Target, 3-dehydroquinate dehydratase from Verrucomicrobiota: MQWEFFQSNHEGALIDKIAALADAKFDGLVFNPGAFTHTSVALRDALAGAGLRTVEVHISNIYRREEFRHHSYTAAVSQAVITGLGFEGYHAAVRFLLKA

Starting antibody Fv: VH: QVQLQQSDAELVKPGASVKISCKASGYDFTYQYIHWVKQKPEQGLEWIGYIYAKDGKTKYNEKFKGKATLTADKSSSTAYMQLNSLTSEDSAVYFCKMQYPQYWGQGTTLTVSS VL: DIVMTQSQKFMSTSLGNRVSVTCKASQNVDDDVAWFQQKPGQSPKTLIYSASIRQSGVPDRFTGSGSGTDFTLTINNVQSEDLAEYFCQQDFKSPLTFGGGTKLEIK

Structure prediction before any mutation:
């Protein structure tokens, strides 16, 4: 199994990385969009265009926070969403993607 | 680059209304939450409310309900805050702020003077 | 309403030192805290959001830590341009609320 890790607070860098992973024919993506979750249509479109099997992960439970956090643009193009499980959410997402 | 450009300082009489603008550039305004914040030198910072530009839905600090009205115009990428029935207590600097990325406008000074 | 308390109103330090500005929430706010820098006559500038994530363009010497109720902004290697007032804010639950501010002097 081949892994890549990438982190950026820059929207454009995340978009470029998603495209690169698609070009490299990666089988899946575990993605925490952070603060971009609630506002970034550009990330949603990048994910849709890349076609990667994606599990969106949030460390905290976004639904107990302020109302502007309750909507995720990237969730609409993700296979699944995990929220509020801390780091275990990433492990669950990886296990899910590997079972296919 | 993202920029929030606010309207010029206002000097107004008690009882009047004022409308402060906040024009966004360098980012897609439609999907943004725009916050408004009041600052008085002696009283610090107070959150007034936010507006979601896409559908115009608002949330207000209860303290400012009836005082402030938030609107947005997607076609001009501009958020507005109207302040009504002005008193000397409304004299402050008012900021707009994007939720994320968290950029601030330059501020609009409002002076309410008899 | 969630009260954000910055217990130190003034702090003084020297160039190159490390300082920590603290902020305490009256109840749990998860990681939903931002830190702002405000220089005299200017608008606030966001340094940190989500308790620990640096806003784009902010120098690495600014770091945020904490979760729940206790939050810290740490400024390493203090520079002369760090002369400012520092505010925390929670955006976990309306009404969104700010700390009272901490003024940093550099000698």
């Amino acid at each position: 199994m081949q892994w890549e890790f990438f982190q950026s607070n820059h929207e454009g860098a995340l978009i470029d990385k998603i495209a690169a992973l698609a070009d490299a024919k990666f089988d899946g993506l575990v993605f925490n969009p952070g603060a971009f979750t609630h506002t970034s249509v550009a990330l949603r479109d990048a994910l849709a265009g890349a076609g990667l099997r994606t599990v969106e992960v949030h460390i905290s439970n976004i639904y107990r926070r302020e109302e502007f956090r309750h909507h995720s643009y990237t969730a609409a193009v993700s296979q699944a969403v995990i929220t509020g499980l801390g780091f275990e959410g990433y492990h669950a997402a990886v296990r899910f993607l590997l079972k296919a | 680059q993202v920029q929030l450009q606010q309207s010029d300082a206002e000097l107004v009489k008690p009882g009047a209304s004022v409308k402060i603008s906040c024009k966004a550039s360098g980012y897609d305004f439609t999907y943004q939450y725009i916050h408004w914040v009041k600052q008085k030198p002696e009283q610090g910072l107070e959150w007034i409310g936010y507006i979601y530009a896409k559908d115009g839905k608002t949330k207000y600090n209860e303290k400012f309900k009836g005082k402030a009205t938030l609107t947005a115009d997607k076609s001009s990428s501009t958020a507005y805050m109207q302040l009504n029935s002005l008193t000397s207590e409304d004299s402050a600097v008012y900021f707009c702020k994007m939720q994320y990325p968290q950029y601030w406008g330059q501020g609009t000074t409002l002076t309410v003077s008899s | 309403d969630i009260v954000m308390t910055q217990s130190q109103k003034f702090m003084s330090t020297s160039l190159g030192n490390r300082v920590s500005v603290t902020c305490k929430a009256s109840q749990n706010v998860d990681d939903d805290v931002a830190w702002f820098q405000q220089k005299p006559g200017q608008s606030p500038k966001t340094l940190i959001y989500s308790a620990s994530i640096r806003q784009s363009g902010v120098p690495d010497r600014f770091t945020g830590s904490g979760s729940g109720t206790d939050f810290t902004l740490t400024i390493n290697n203090v520079q002369s341009e760090d002369l400012a007032e520092y505010f925390c804010q929670q955006d976990f639950k309306s009404p969104l609320t700010f700390g009272g501010g901490t003024k940093l002097e550099i000698k």

The target site has a largely uncharged patch, including Ala35, Phe36, His38, Thr39 and Val41, and a highly charged stretch from Arg64 to Arg69 that contains Phe68. Heavy-chain tyrosines meet the patch and Phe68, light-chain aspartates pair with the arginines, and both chains reach Glu66. Residues are numbered sequentially along each chain. All structures and binding outcomes here are computer predictions, not measurements.

## Round 1: heavy-chain 100, light-chain 91 and 94

Heavy-chain Y100R with light-chain D91S and S94D makes predicted binding much weaker. In the starting design, Tyr100 rests against target Ala35 and Phe36, Asp91 forms a salt bridge with Arg69, and Ser94 hydrogen-bonds to Glu66. The variant cannot be placed reliably, so explanations are inferences: it brings charge to a nonpolar patch, removes Arg69's acidic partner and sets an acid beside Glu66.

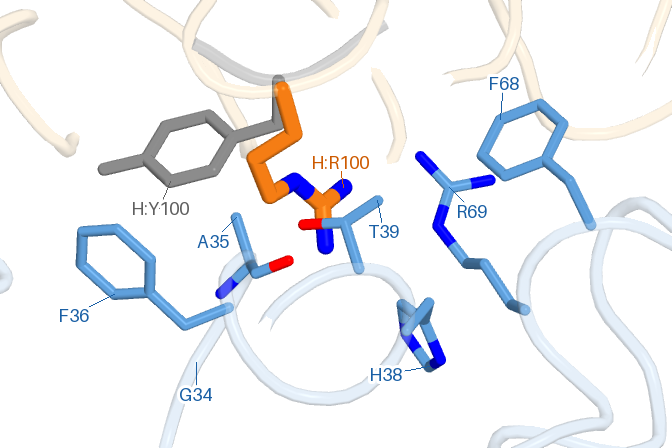
Heavy-chain Y100R overlaid on the earlier pose near Ala35 and Phe36, with the old side chain gray, the new one orange and target residues blue. The close-ups each come from a single predicted structure, whose polar contacts are dashed; the description keeps to bonds found in a majority of the models.

## Round 2: heavy-chain 33, light-chain 49 and 94

Combining heavy-chain Y33K with light-chain Y49F and S94E is computed to be strongly unfavorable. Tyr33 originally lies against target Phe68 and Tyr49 against Ala35, while the variant's contacts are uncertain. Lysine is probably a poor substitute for ring-to-ring packing, and Glu94 may repel Glu66. The milder Y49F cannot be judged separately.

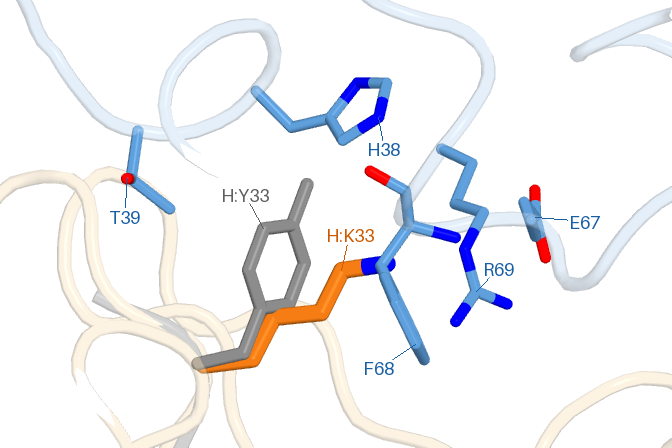
Heavy-chain Y33K superimposed on the earlier pose, near His38 and Phe68.

## Round 3: heavy-chain 32 and 100, light-chain 53

With heavy-chain Q32L and Y100L and light-chain I53L, the modelled interaction gets weaker. Leu100 gives up the tyrosine's packing on target Ala35 and Phe36 and only grazes Thr39. Leu32 loses a faint contact with Thr39, and Leu53 sits more loosely against Asn9. Hydrophobicity alone seems insufficient at position 100, where a flat ring may fit better.

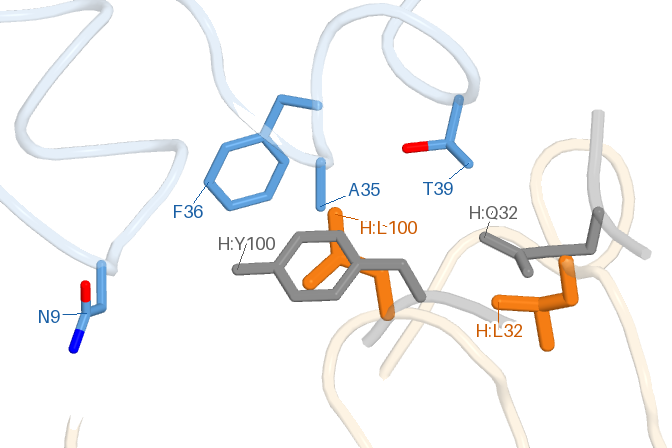
Heavy-chain Y100L and Q32L, with Ala35, Phe36 and Thr39.

## Round 4: light-chain 91 and 92

Light-chain D91Q and F92H underperform in silico. Both positions keep their hydrogen bonds involving backbone, to target Arg69 and Glu66 respectively. However, neutral Gln91 loses the Arg69 salt bridge and Phe68 packing, and His92 no longer leans on Arg65. Neighboring contacts rearrange, with light-chain Asp31 gaining a salt bridge to Arg65 and heavy-chain Lys59 losing its bridge to Glu67. The backbone bonds apparently cannot carry this loop alone.

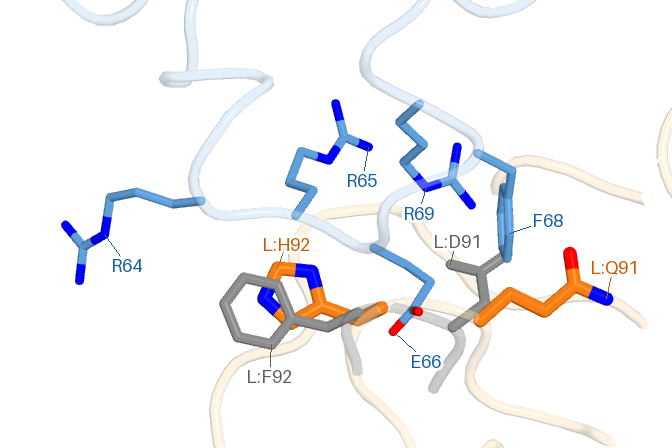
Light-chain D91Q and F92H beside Arg65, Glu66, Phe68 and Arg69.

## Round 5: heavy-chain 32 and 50, light-chain 30

Heavy-chain Q32F and Y50T plus light-chain D30R sharply weaken predicted binding, leaving no dependable model of the complex. Tyr50 normally hydrogen-bonds to target Glu66 and packs against it and Phe68, a reach that threonine probably lacks. Arg30 replaces the acidic partner of Arg64 with a like charge, and Phe32 adds bulk near Thr39. Any of these could contribute.

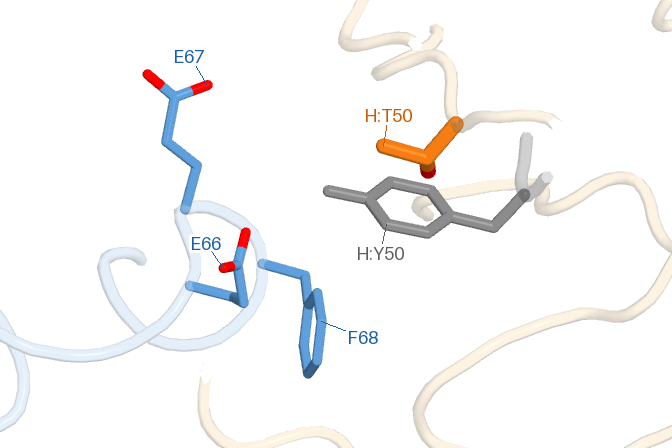
Heavy-chain Y50T near Glu66, Glu67 and Phe68.

## Round 6: heavy-chain 52, light-chain 91 and 92

The variant with heavy-chain Y52L and light-chain D91Y and F92G falls far behind the starting design in silico. Its binding geometry is unresolved, but the chemistry suggests losses. Leucine cannot reproduce Tyr52's hydrogen bond to target Tyr73, tyrosine lacks Asp91's charge for Arg69, and glycine has no side chain to lay against Arg65.

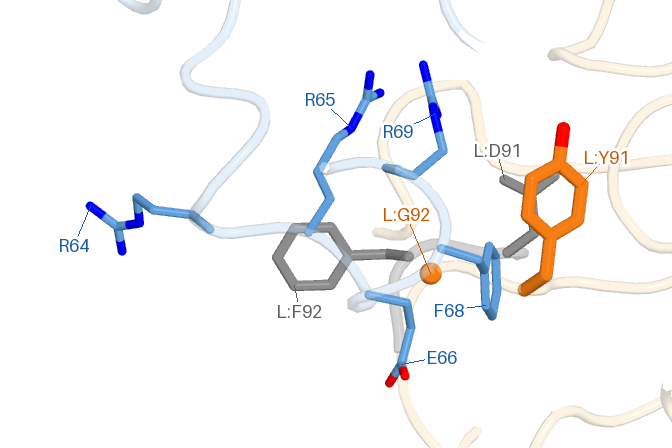
Light-chain D91Y and F92G, with Arg65, Glu66 and Arg69.

## Round 7: heavy-chain 33 and 100, light-chain 30

Heavy-chain Y33F and Y100H with light-chain D30L make predicted binding stronger, and all three are carried forward. Phe33 still packs against target Phe68, so the hydroxyl appears dispensable. His100 keeps a flat ring against Ala35 and Phe36 and adds a hydrogen bond to Thr39 involving backbone. Leu30 trades the Arg64 salt bridge for packing on Arg65, plausibly because arginine's long stalk offers nonpolar surface. The gain belongs to the combination.

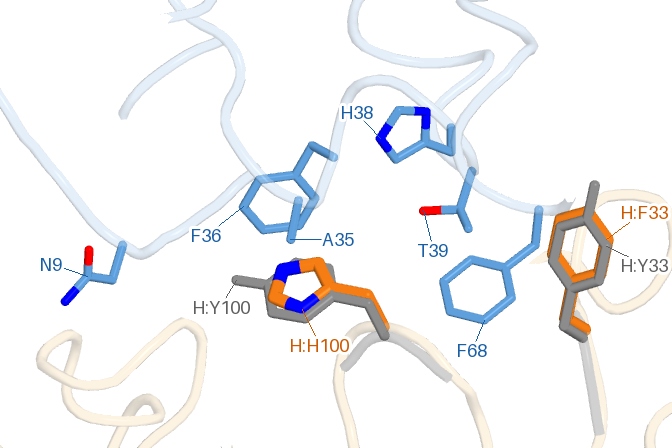
Heavy-chain Y100H and Y33F among Ala35, Phe36, Thr39 and Phe68.

## Round 8: heavy-chain 33 and 59, light-chain 56

Adding heavy-chain F33A and K59D and light-chain S56N to the best design so far is computed to be highly unfavorable. No trustworthy pose emerges. Alanine removes the ring that meets target Phe68, and Asp59 puts negative charge where lysine paired with Glu66 and Glu67. Either could be costly, which obscures the effect of replacing Ser56, the hydrogen-bond partner of His10.

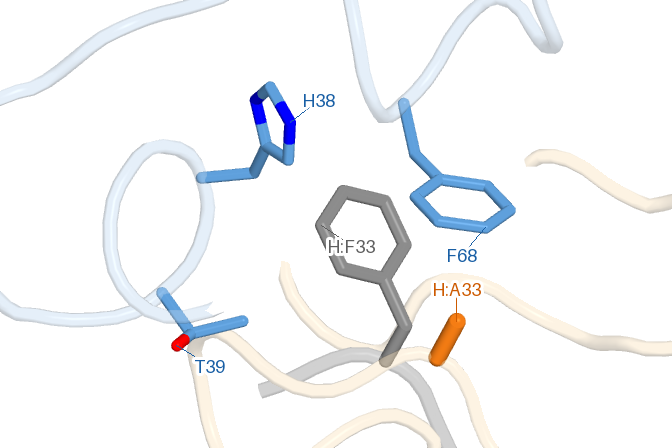
Heavy-chain F33A near His38, Thr39 and Phe68.

## Round 9: heavy-chain 33 and 52

With heavy-chain F33W and Y52W, the modelled interaction gets stronger, giving a new best design so far. Trp33 retains the packing on target Phe68 and adds a hydrogen bond to the backbone of His38. Trp52 preserves the hydrogen bond to Tyr73 and also lies against His71. Tryptophan offers both a broad face and an NH donor, which seems to suit these mixed surfaces, although light-chain Asp91 slips away from Phe68.

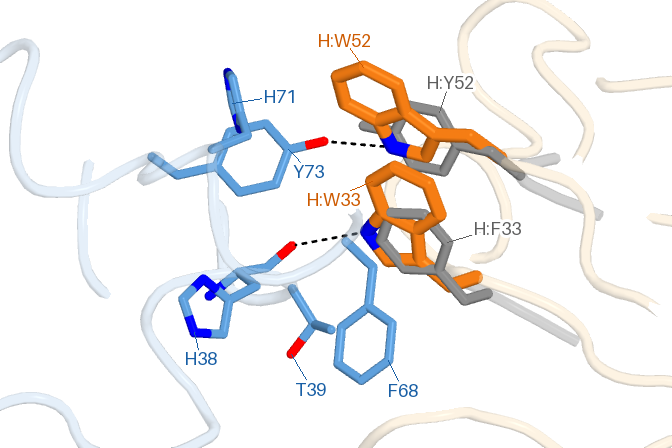
Heavy-chain F33W and Y52W with His38, Phe68, His71 and Tyr73.

## Round 10: heavy-chain 100, light-chain 32

Predicted binding drops steeply with heavy-chain H100M and light-chain D32Q. Beforehand, His100 engages target Ala35, Phe36 and Thr39, while Asp32 forms salt bridges with Arg65 and Arg69. The new contacts cannot be established, but exchanging a ring for a flexible chain and neutralizing an acid between arginines are both plausible causes.

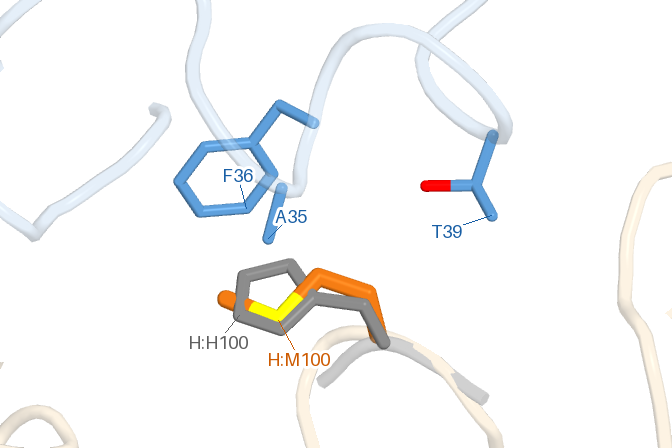
Heavy-chain H100M beside Ala35, Phe36 and Thr39.

## Round 11: heavy-chain 27 and 31, light-chain 32

Heavy-chain Y27E and Y31F with light-chain D32W underperform by a wide margin in silico, with no reliable placement on the target. Trp32 removes the same charge as Gln32 did and adds bulk. Glu27 may repel target Glu11, with which Tyr27 hydrogen-bonds and packs. Phe31 keeps a ring that could meet Val41 and Tyr73, so it is the least obvious liability.

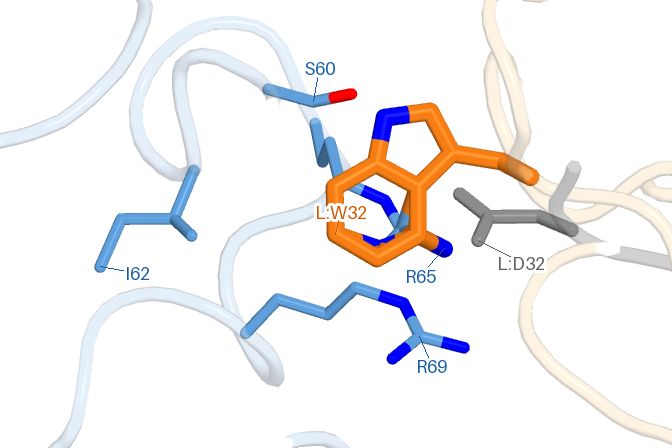
Light-chain D32W near Arg65 and Arg69.

## Round 12: light-chain 30 and 96

Light-chain L30I and L96I leave predicted binding about the same, and neither is kept. Ile30 holds the contact with target Arg65 and also reaches Ser60, whereas Ile96 loses leucine's packing on Glu66. The small gain and loss may cancel, or both may matter little.

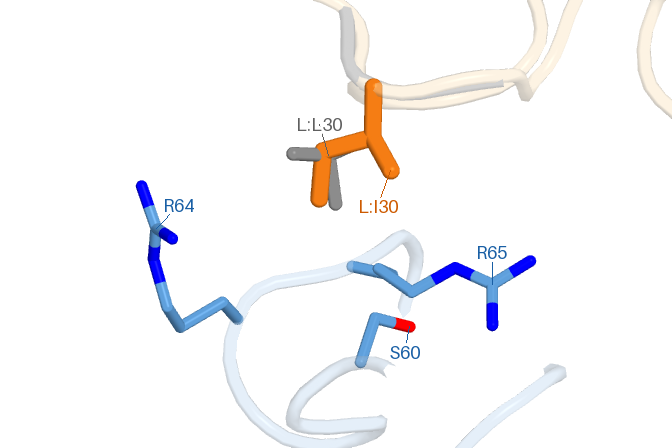
Light-chain L30I with Ser60, Arg64 and Arg65.

## Round 13: heavy-chain 99, light-chain 96

The modelled interaction becomes far weaker with heavy-chain Q99M and light-chain L96Y. Gln99 had packed against target Phe68 and Leu96 against Glu66, and the variant settles into no clear arrangement. Tyrosine may crowd the interface, or glutamine's polar tip may be needed, but the contacts do not settle the cause.

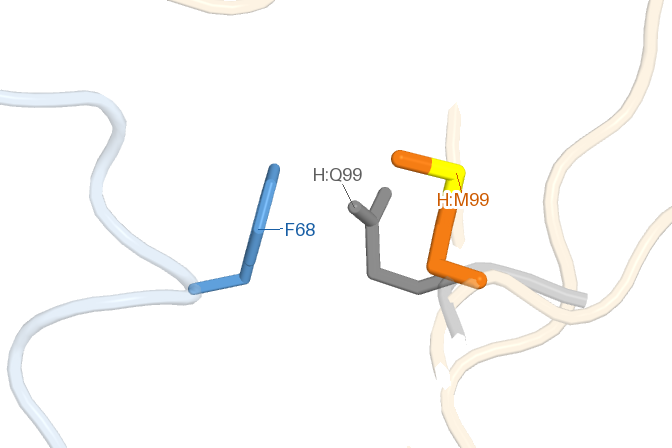
Heavy-chain Q99M overlaid on the earlier pose beside Phe68.

## Round 14: light-chain 49, 92 and 94

Light-chain Y49R, F92W and S94T are together computed to be very unfavorable. Arg49 swaps packing on target Ala35 for a hydrogen bond to its backbone. Trp92 stays on Arg65 but loses the Arg64 contact and the backbone-to-backbone bond with Glu66, while Thr94 keeps serine's bonds to Glu66 and adds packing.

The antibody also shifts. Its heavy chain gains contacts with Glu67, Phe68 and His38 but loses others with Glu11, Val41 and Thr39. Larger side chains may have displaced a fit that the new contacts cannot replace.

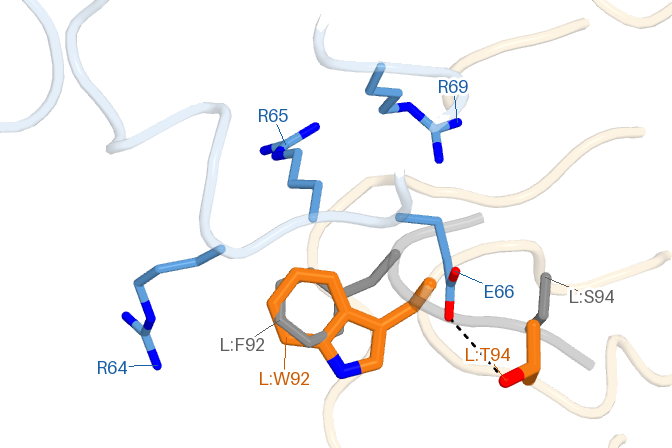
Light-chain F92W and S94T with Arg64, Arg65 and Glu66.

## Round 15: heavy-chain 56, light-chain 56 and 94

Heavy-chain G56D with light-chain S56L and S94A outperforms the best design so far in silico, and all three are kept. Leu56 replaces a hydrogen bond to target His10 with packing. Ala94 gives up serine's side-chain bond to Glu66 but retains the backbone one, suggesting that the hydroxyl is expendable. Asp56, like the glycine before it, makes no lasting target contact. Heavy-chain Tyr27 loses its bond to Glu11 and light-chain Ile53 leaves Asn9, so the contacts do not clearly explain the gain.

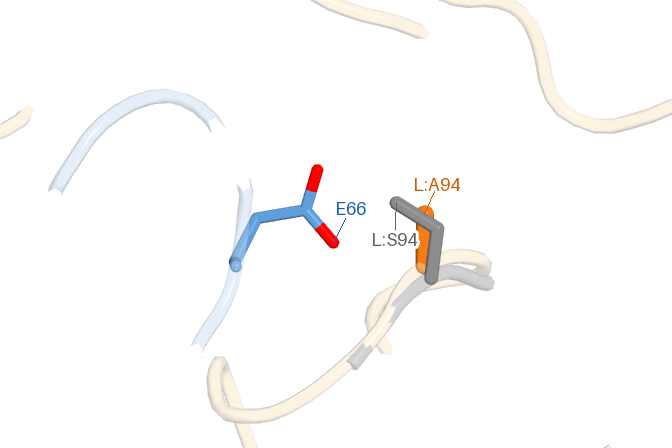
Light-chain S94A next to Glu66.

## What the target wants

The best design overall comes from round 15: VH: QVQLQQSDAELVKPGASVKISCKASGYDFTYQWIHWVKQKPEQGLEWIGYIWAKDDKTKYNEKFKGKATLTADKSSSTAYMQLNSLTSEDSAVYFCKMQHPQYWGQGTTLTVSS VL: DIVMTQSQKFMSTSLGNRVSVTCKASQNVLDDVAWFQQKPGQSPKTLIYSASIRQLGVPDRFTGSGSGTDFTLTINNVQSEDLAEYFCQQDFKAPLTFGGGTKLEIK

It carries heavy-chain Y33W, Y52W, G56D and Y100H and light-chain D30L, S56L and S94A. Its interface is modelled with confidence, and its predicted binding is much stronger than the starting design's.

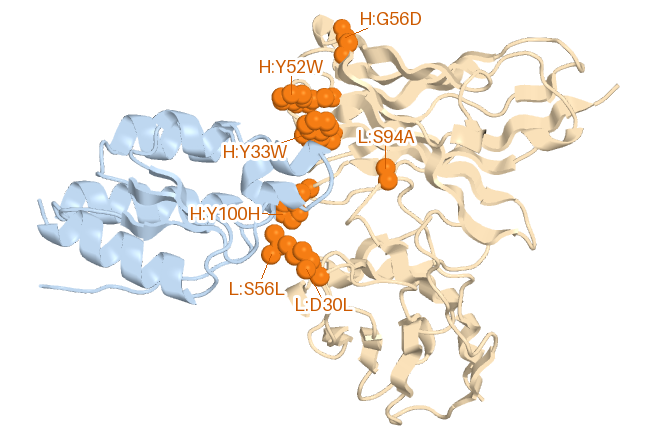
The final complex, with the target pale blue, the antibody pale orange and the side chains that differ from the start as orange spheres.

Because mutations came in groups, individual preferences remain inferences. On the heavy chain, the predictions favor rings that can also hydrogen-bond: Trp33 at target Phe68 and His38, Trp52 at His71 and Tyr73, Tyr50 at Glu66 and Phe68, and His100 at Ala35, Phe36 and Thr39. Tyr31 and Gln99 supply further packing.

Along the charged stretch, they favor light-chain Asp32 and Asp91 facing Arg65 and Arg69, and heavy-chain Lys57 and Lys59 facing the glutamates. Light-chain Phe92 and a small, neutral residue at 94 support backbone bonds to Glu66. Aliphatic side chains suit light-chain 30 and 56, against Arg65 and His10.

The predictions argue against removing the rings at heavy-chain 33, 50, 52 and 100, neutralizing light-chain 32 or 91, placing acids beside Glu66, or adding bulk at light-chain 92 and 96.